# Design review: a minibinder against methionine–tRNA ligase

The target was methionine–tRNA ligase from Candidatus Lokiarchaeota, possibly a single domain of the enzyme.

Target sequence: MNIIMSSFKDFKNLDIRLAKVLECKSNPDSKSLIELKTDIGDNQTRTIVAAIKEWYSAEDLIGEYVLVAFNLPLNSIKSEGTLLAIDAEHSAVLLKPDKKYYDKIKPGMKLA

Starting binder, 86 residues: NPNDGRVIPIAPVDEDELKRMMEELKRRARESRNPRFGGLIGRADELLREARREMRRARSVGERNEILDKYAGIYLEHIREVDENN

The predicted pose of the binder on its target:
């Protein structure tokens, strides 16, 4: 079994942050796209577009934290980052911090 | 499942958006004065057919997202190419 080693530099090169969903709207011309206005701290916001409408609604998302990568290649004019999820084969499952501790975290905290 | 439940980036596009990118590429190719882009109208149609064929074979959300991202990237590259030679 060959294990391909990564480096601490590679791990640190990812820019993954907590983003708090402030607003959520769907695109009426799209079956799957949701647009999230997210708080990333320091009075900054980012628009995140993701094809998750099949599994998540505005009620599921507003006020929640999600994980966003900010330095992956983007093939979108509208999106300012990349929402991360688990590939659960027939659905995307969002990664979220533990709600028990929301008072100990804040928008924009960097995870890697 | 080749992703084995891995964390994946979720595509910022869906099939409806790919179709809009296809239509945008065709529009820009038609408006271009550079004759080398005349073939892009047919290529734009073919790219969407290719994307749909690949998506019919996809076994998971992750595979669908990879396909969507791939073809969105190709469309944007062609659009940029036409814009740079307007």
């Amino acid at each position: 079994m060959n294990i391909i080693m990564s480096s601490f530099k590679d791990f640190k090169n990812l820019d993954i942050r907590l983003a708090k969903v402030l607003e959520c709207k769907s695109n009426p011309d799209s079956k799957s796209l949701i647009e999230l206005k997210t708080d990333i701290g320091d009075n900054q916001t980012r628009t995140i577009v993701a094809a998750i409408k099949e599994w998540y609604s505005a009620e599921d998302l507003i006020g929640e934290y999600v994980l966003v990568a900010f330095n992956l290649p983007l093939n979108s004019i509208k999106s300012e980052g990349t929402l991360l999820a688990i590939d659960a084969e027939h659905s995307a499952v969002l990664l979220k911090p533990d709600k028990k501790y929301y008072d100990k975290i804040k928008p924009g905290m960097k995870l890697a | 499942n080749p992703n084995d439940g891995r964390v994946i980036p979720i595509a910022p596009v869906d099939e409806d958006e790919l179709k809009r990118m296809m239509e945008e590429l065709k529009r820009r190719a038609r408006e271009s004065r550079n004759p080398r882009f005349g073939g892009l109208i047919g290529r734009a149609d073919e790219l969407l057919r290719e994307a749909r064929r690949e998506m019919r074979r996809a076994r998971s959300v992750g595979e669908r997202n990879e396909i969507l991202d791939k073809y969105a990237g190709i469309y944007l590259e062609h659009i940029r190419e036409v814009d740079e030679n307007n």

The site comprised target strands around Val49–Ala51 and Thr82–Asp87, with loops around Asn27–Ser32, Leu74–Gly81 and Ala88–His90. The binder paired a short strand with the target's Ala85 and Asp87, while its loops and its first and third helices met the surrounding surface. All structures and changes in binding described here were computed, not measured.

## The strand pairing and its flanks

The first candidate changed binder aspartate 4 to leucine, at a loop position without stable target contact. Predicted binding was essentially unchanged, and the starting design remained the incumbent. Leu4 rested against target Ala88 while binder Asn3 left target Asp87, possibly an even trade.

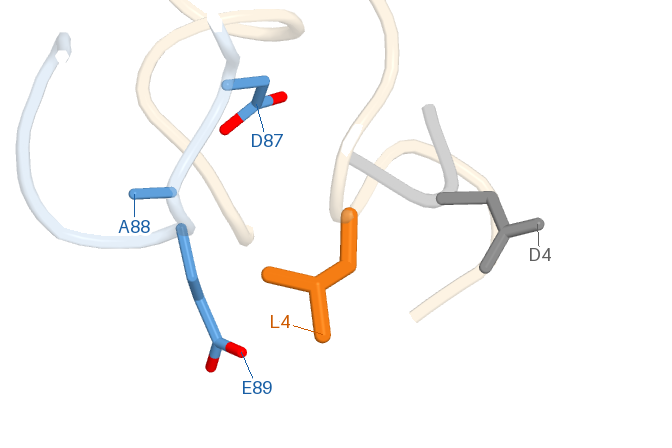
Aspartate 4 (gray) to leucine (orange), with target Asp87, Ala88 and Glu89 in blue. The close-ups each come from a single predicted structure, whose polar contacts are dashed; the discussion ignores those that don't recur across predictions.

The next combined arginine 6 to proline, aspartate 14 to serine and aspartate 69 to tyrosine. Binder Arg6 had paired backbones with target Asp87, Asp14 had hydrogen-bonded to target Ser30 and Ser32, and Asp69 to target Asn75. Predicted affinity decreased sharply, and no reliable complex emerged. Proline lacks a backbone NH and may have disrupted the pairing, although any of the mutations could have contributed.

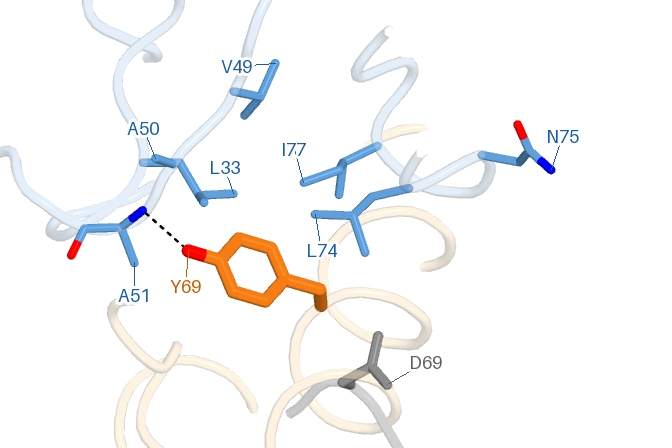
Aspartate 69 to tyrosine, with target residues including Leu74, Asn75 and Ile77.

Valine 7 to serine came with glutamate 17 to methionine and arginine 20 to valine. The original residues had, respectively, contacted target Leu95, grazed Leu33 and bonded to the Asp29 backbone. This candidate was predicted to bind far more weakly. Its placement was uncertain, so a lost nonpolar contact at position 7 was only one possible cause.

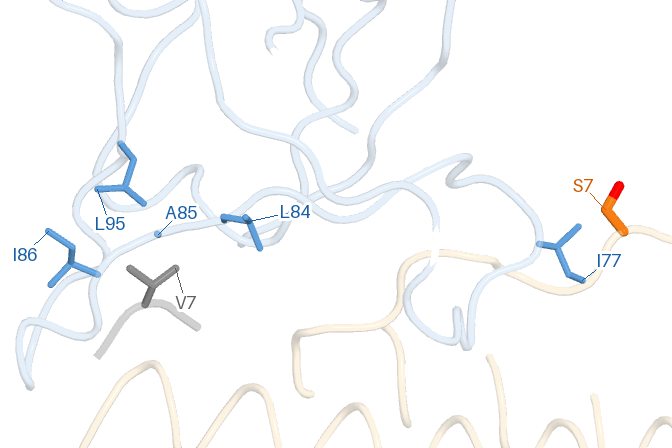
Valine 7 to serine, overlaid on the incumbent's pose, with target residues including Leu84 and Leu95.

## The first helix

Another candidate carried asparagine 1 to serine, aspartate 16 to tryptophan and asparagine 65 to threonine. Binder Asp16 had touched target Ser30 and bonded to the Lys31 backbone; Asn1 had brushed target Asp87 and Glu89, and Asn65 had no regular partner. Predicted affinity increased, making this the incumbent. Trp16 lay across target Asn27, Asp29 and Ser30, whereas Ser1 and Thr65 made little contact. The broad indole ring plausibly covered that loop better, though this comparison did not isolate it.

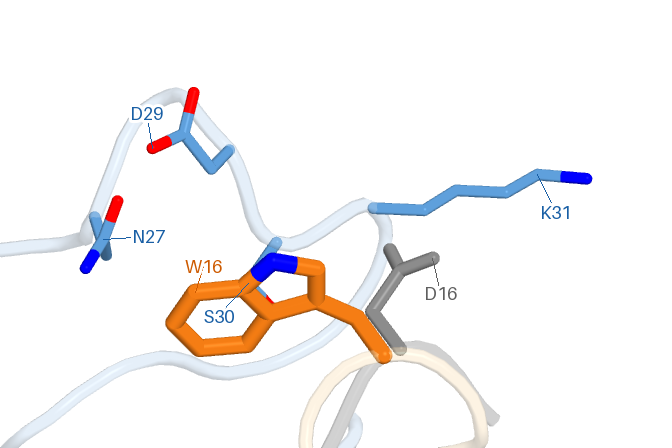
Aspartate 16 to tryptophan, with target Asn27, Asp29, Ser30 and Lys31.

Glutamate 17 to aspartate shortened a binder side chain that had skimmed target Leu33 and Ile77. Predicted binding was about the same, and the incumbent stayed. Asp17 settled against target Ile77, with contacts gained and lost elsewhere perhaps cancelling out.

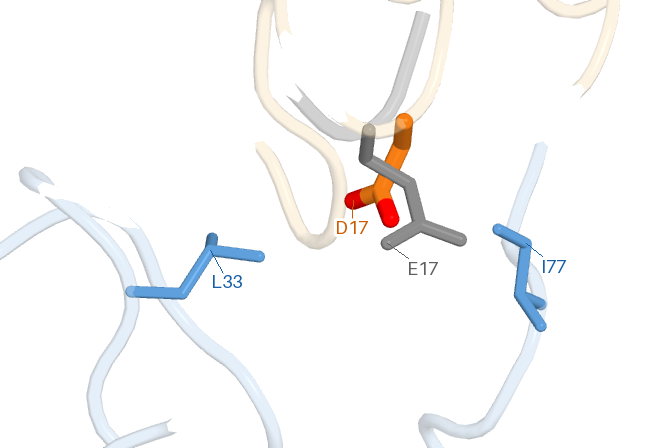
Glutamate 17 to aspartate, with target Leu33 and Ile77.

## The central strands and adjoining loops

Isoleucine 10 to phenylalanine was tried with glycine 62 to alanine and leucine 76 to isoleucine. Binder Ile10 had nestled against target Ala50, Ala51 and Ala85, the Gly62 backbone had bonded to target Asp87, and Leu76 had touched target Asn75. The combination was computed to be highly unfavorable, with no dependable pose. The phenyl ring may have been too bulky for the alanine patch, but it was not tested alone.

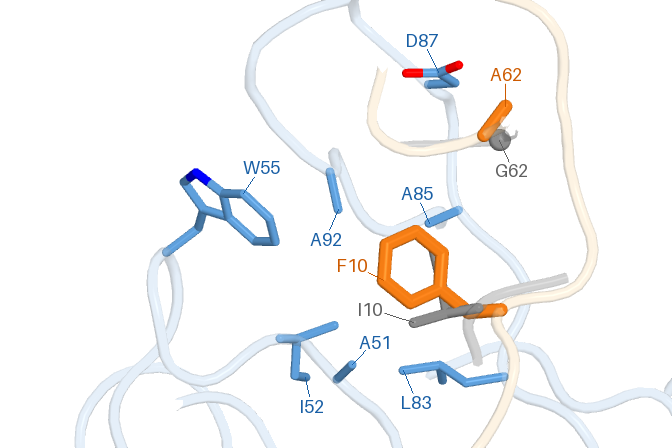
Isoleucine 10 to phenylalanine and glycine 62 to alanine, with target residues including Ala51, Ala85 and Asp87.

Next came isoleucine 8 to leucine, methionine 21 to phenylalanine and arginine 64 to valine. Binder Ile8 had paired with target Ala85 and leaned on Asp87, Met21 had met target Ile77, and Arg64 had grazed target Glu54 and Trp55. Predicted binding was greatly reduced. Leu8 and Phe21 kept the same partners and Val64 gave up only marginal ones, so the contacts did not explain the drop.

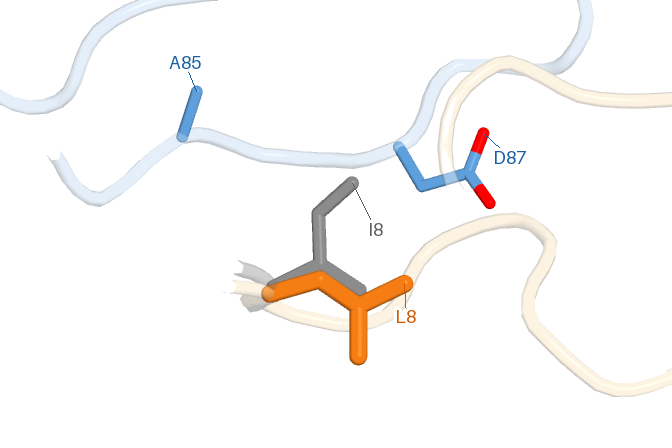
Isoleucine 8 to leucine, with target Ala85 and Asp87.

Aspartate 14 to valine accompanied arginine 59 to proline and leucine 76 to arginine. Binder Asp14 had bonded to target Ser30 and Ser32, Arg59 had brushed target Glu89 and His90, and Leu76 had contacted target Asn75. Predicted affinity decreased steeply, and the binder could not be placed reliably. Valine's side chain cannot hydrogen-bond, a plausible cause that could not be separated from the other mutations.

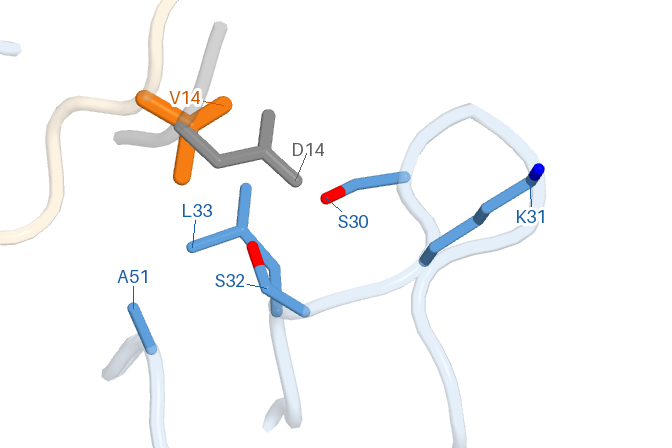
Aspartate 14 to valine, with target Ser30–Leu33 and Ala51.

Arginine 64 to lysine kept the binder's positive charge at the fringe of target Glu54 and Trp55. The mutation was computed to be roughly neutral and was not kept. Lys64 found no lasting partner, suggesting that arginine's light contacts had mattered little here.

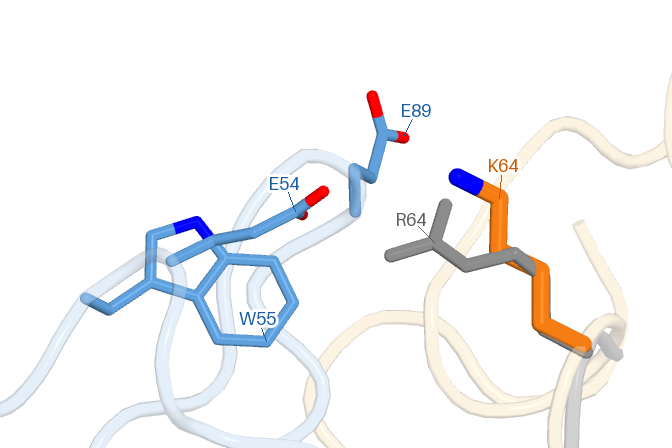
Arginine 64 to lysine, with target Glu54, Trp55 and Glu89.

## The target's Leu74–Thr82 stretch

The following candidate changed proline 12 to glutamine, arginine 20 to asparagine and glycine 62 to asparagine. Binder Pro12 had sat against target Val49, Leu74 and Ser76, Arg20 by now had no stable contact, and Gly62 had bonded through its backbone to target Asp87. Predicted binding was improved, and all three mutations were carried forward. Gln12 reached target Ser79 and hydrogen-bonded to Thr82 and the Gly81 backbone, while positions 20 and 62 behaved as before. Glutamine's amide was therefore the likeliest, though unproven, contributor.

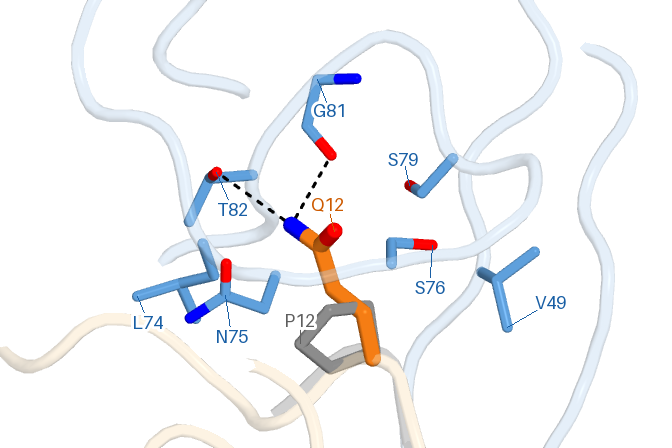
Proline 12 to glutamine, with target residues including Leu74, Ser76, Gly81 and Thr82.

Asparagine 3 to glycine and aspartate 4 to arginine, both at binder positions with little contact, were joined by glutamine 12 to methionine, which replaced that hydrogen-bonding amide. The candidate was predicted to bind more weakly. Met12 still touched target Leu74, Ser76 and Ser79 but lost the bonds to Gly81 and Thr82. Packing alone may have been insufficient, though the other mutations could have contributed.

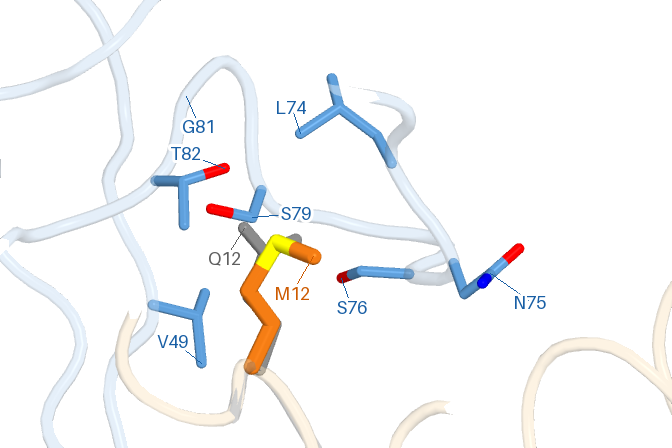
Glutamine 12 to methionine, with target residues including Ser79, Gly81 and Thr82.

## The target's Ser30 loop and other anchor points

Aspartate 14 to serine, methionine 21 to leucine and aspartate 69 to glycine altered the binder's partners for the target's Ser30 loop, Ile77 and Asn75, respectively. Predicted binding was severely reduced, and no trustworthy pose remained. Removing both hydrogen-bonding carboxylates was a likely cause, and glycine may also have loosened the third helix.

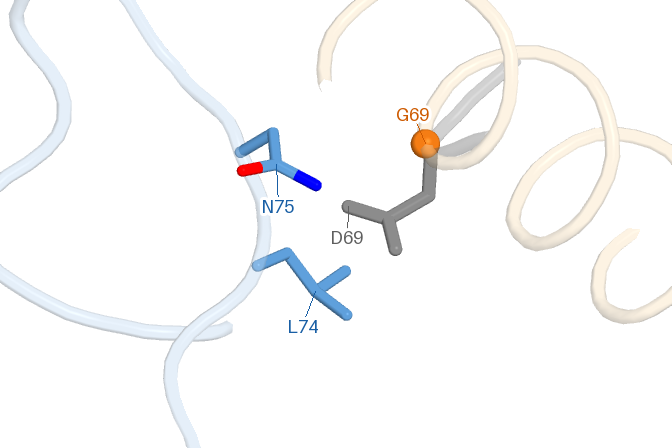
Aspartate 69 to glycine, overlaid on the incumbent's pose, with target Leu74 and Asn75.

Aspartate 14 to glutamate was tested alone. Binder Asp14 had bonded to target Ser30 and Ser32 and rested on Leu33. Predicted affinity decreased greatly, leaving the bound arrangement uncertain. Because the charge was preserved, this position probably depended on aspartate's exact reach.

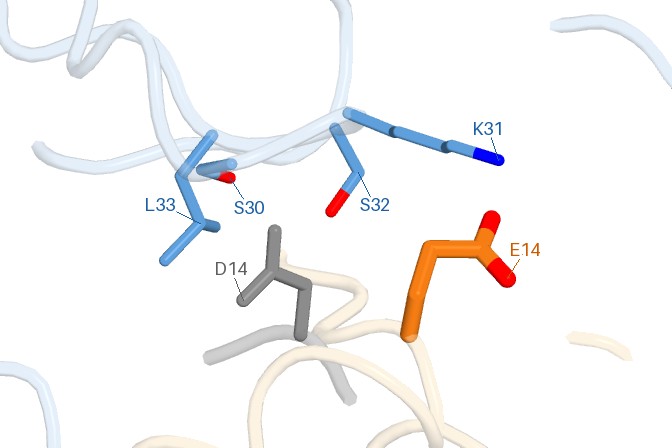
Aspartate 14 to glutamate, with target Ser30, Lys31, Ser32 and Leu33.

Arginine 6 to leucine and isoleucine 8 to lysine came with alanine 72 to isoleucine. The two strand residues had paired with target Asp87 and Ala85, and binder Ala72 had just reached target Asn75. The set was computed to be strongly unfavorable and gave no convincing complex. A charge at the formerly nonpolar position 8 may have unsettled the strand, but the cause remained unresolved.

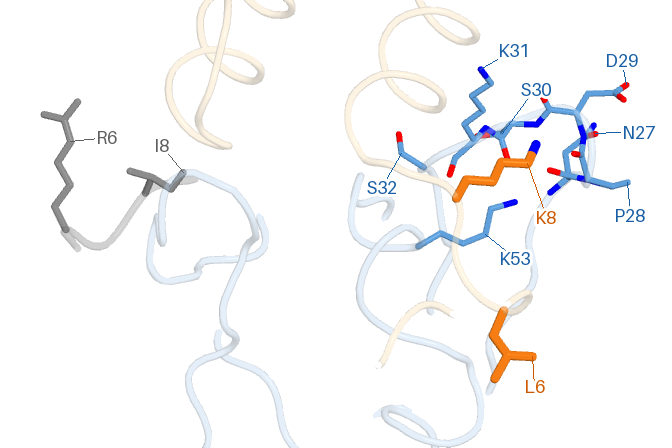
Isoleucine 8 to lysine and arginine 6 to leucine, overlaid on the incumbent's pose, with target Asn27–Ser32 and Lys53.

Tryptophan 16 to aspartate restored the binder's original residue where the indole had covered target Asn27, Asp29 and Ser30. This candidate was predicted to bind much more weakly. Asp16 only skimmed the loop, and binder Met21 lost target Ile77. This isolated tryptophan's value, which probably came from its broad surface and perhaps from avoiding a negative charge beside target Asp29.

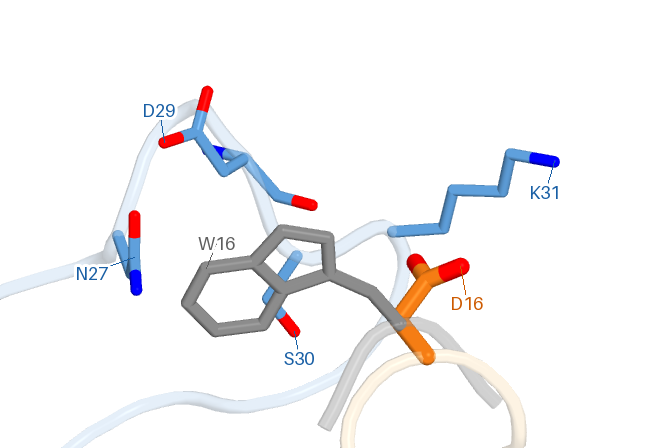
Tryptophan 16 to aspartate, with target Asn27, Asp29, Ser30 and Lys31.

## The target's Ala88 and Asn75 loops

Aspartate 4 to leucine was tried again, with binder Asp4 still lacking a stable partner. Predicted affinity increased, and the candidate became the incumbent. Leu4 contacted target Glu89 as well as Ala88, and binder Val7 gained target Leu84. This extra packing may explain why a previously neutral mutation helped in the altered background.

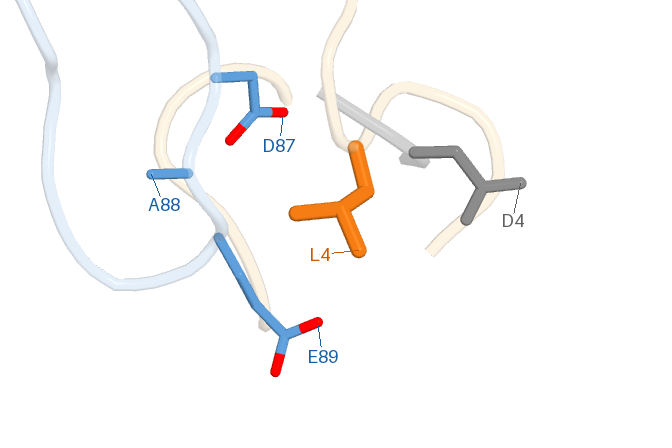
Aspartate 4 to leucine, with target Asp87, Ala88 and Glu89.

Aspartate 69 to tyrosine replaced a binder residue that had touched target Leu74 and hydrogen-bonded to Asn75's side chain and backbone. Predicted binding was sharply reduced. Tyr69 still touched Asn75 but bonded only through its own backbone, and binder Gln12 lost its bond to target Gly81. The bulky ring apparently could not reproduce the compact carboxylate's interactions.

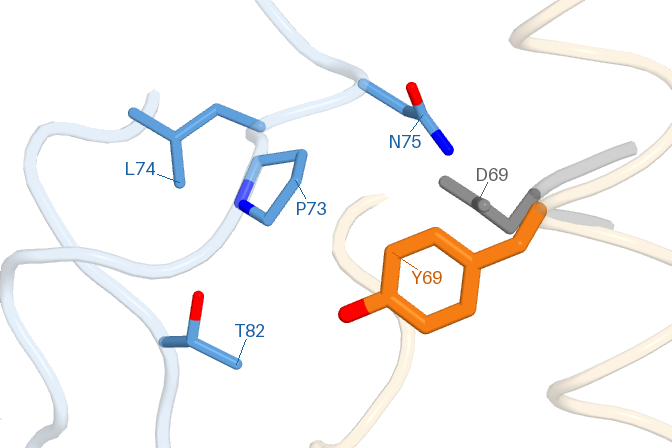
Aspartate 69 to tyrosine, with target Pro73, Leu74, Asn75 and Thr82.

## The whole interface

The best design differed from the start by Ser1, Leu4, Gln12, Trp16, Asn20, Asn62 and Thr65. It was predicted to bind far more tightly, with a confidently modelled interface.

Final binder: SPNLGRVIPIAQVDEWELKNMMEELKRRARESRNPRFGGLIGRADELLREARREMRRARSVNERTEILDKYAGIYLEHIREVDENN

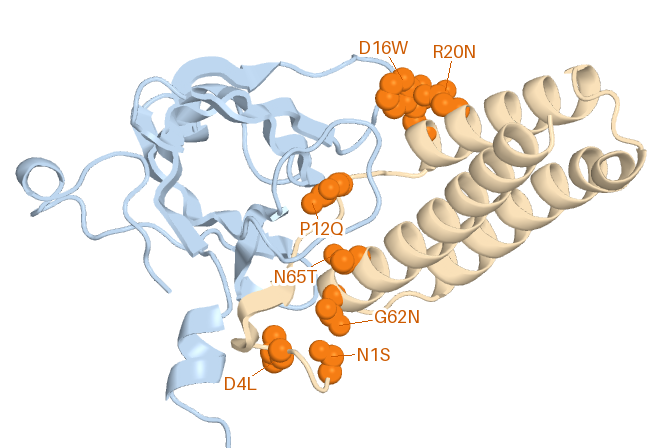
The final complex, with the target pale blue, the binder pale orange and the mutated side chains as orange spheres.

The predictions favored a binder strand paired with target Ala85 and Asp87, with aliphatic side chains retained at binder positions 7, 8 and 10. Single mutations supported a short carboxylate at 14 for target Ser30 and Ser32, another at 69 for target Asn75, a broad aromatic at 16 over target Asn27–Ser30 and, depending on background, leucine at 4. Evidence for a hydrogen-bonding amide at 12 was less direct, while positions 17 and 64 tolerated conservative swaps.

The predictions disfavored lengthening binder Asp14, returning Trp16 to aspartate and placing tyrosine at 69. Proline or new polar residues in the binder's strand, and extra bulk at 10, also looked risky, although these were tested only in combinations.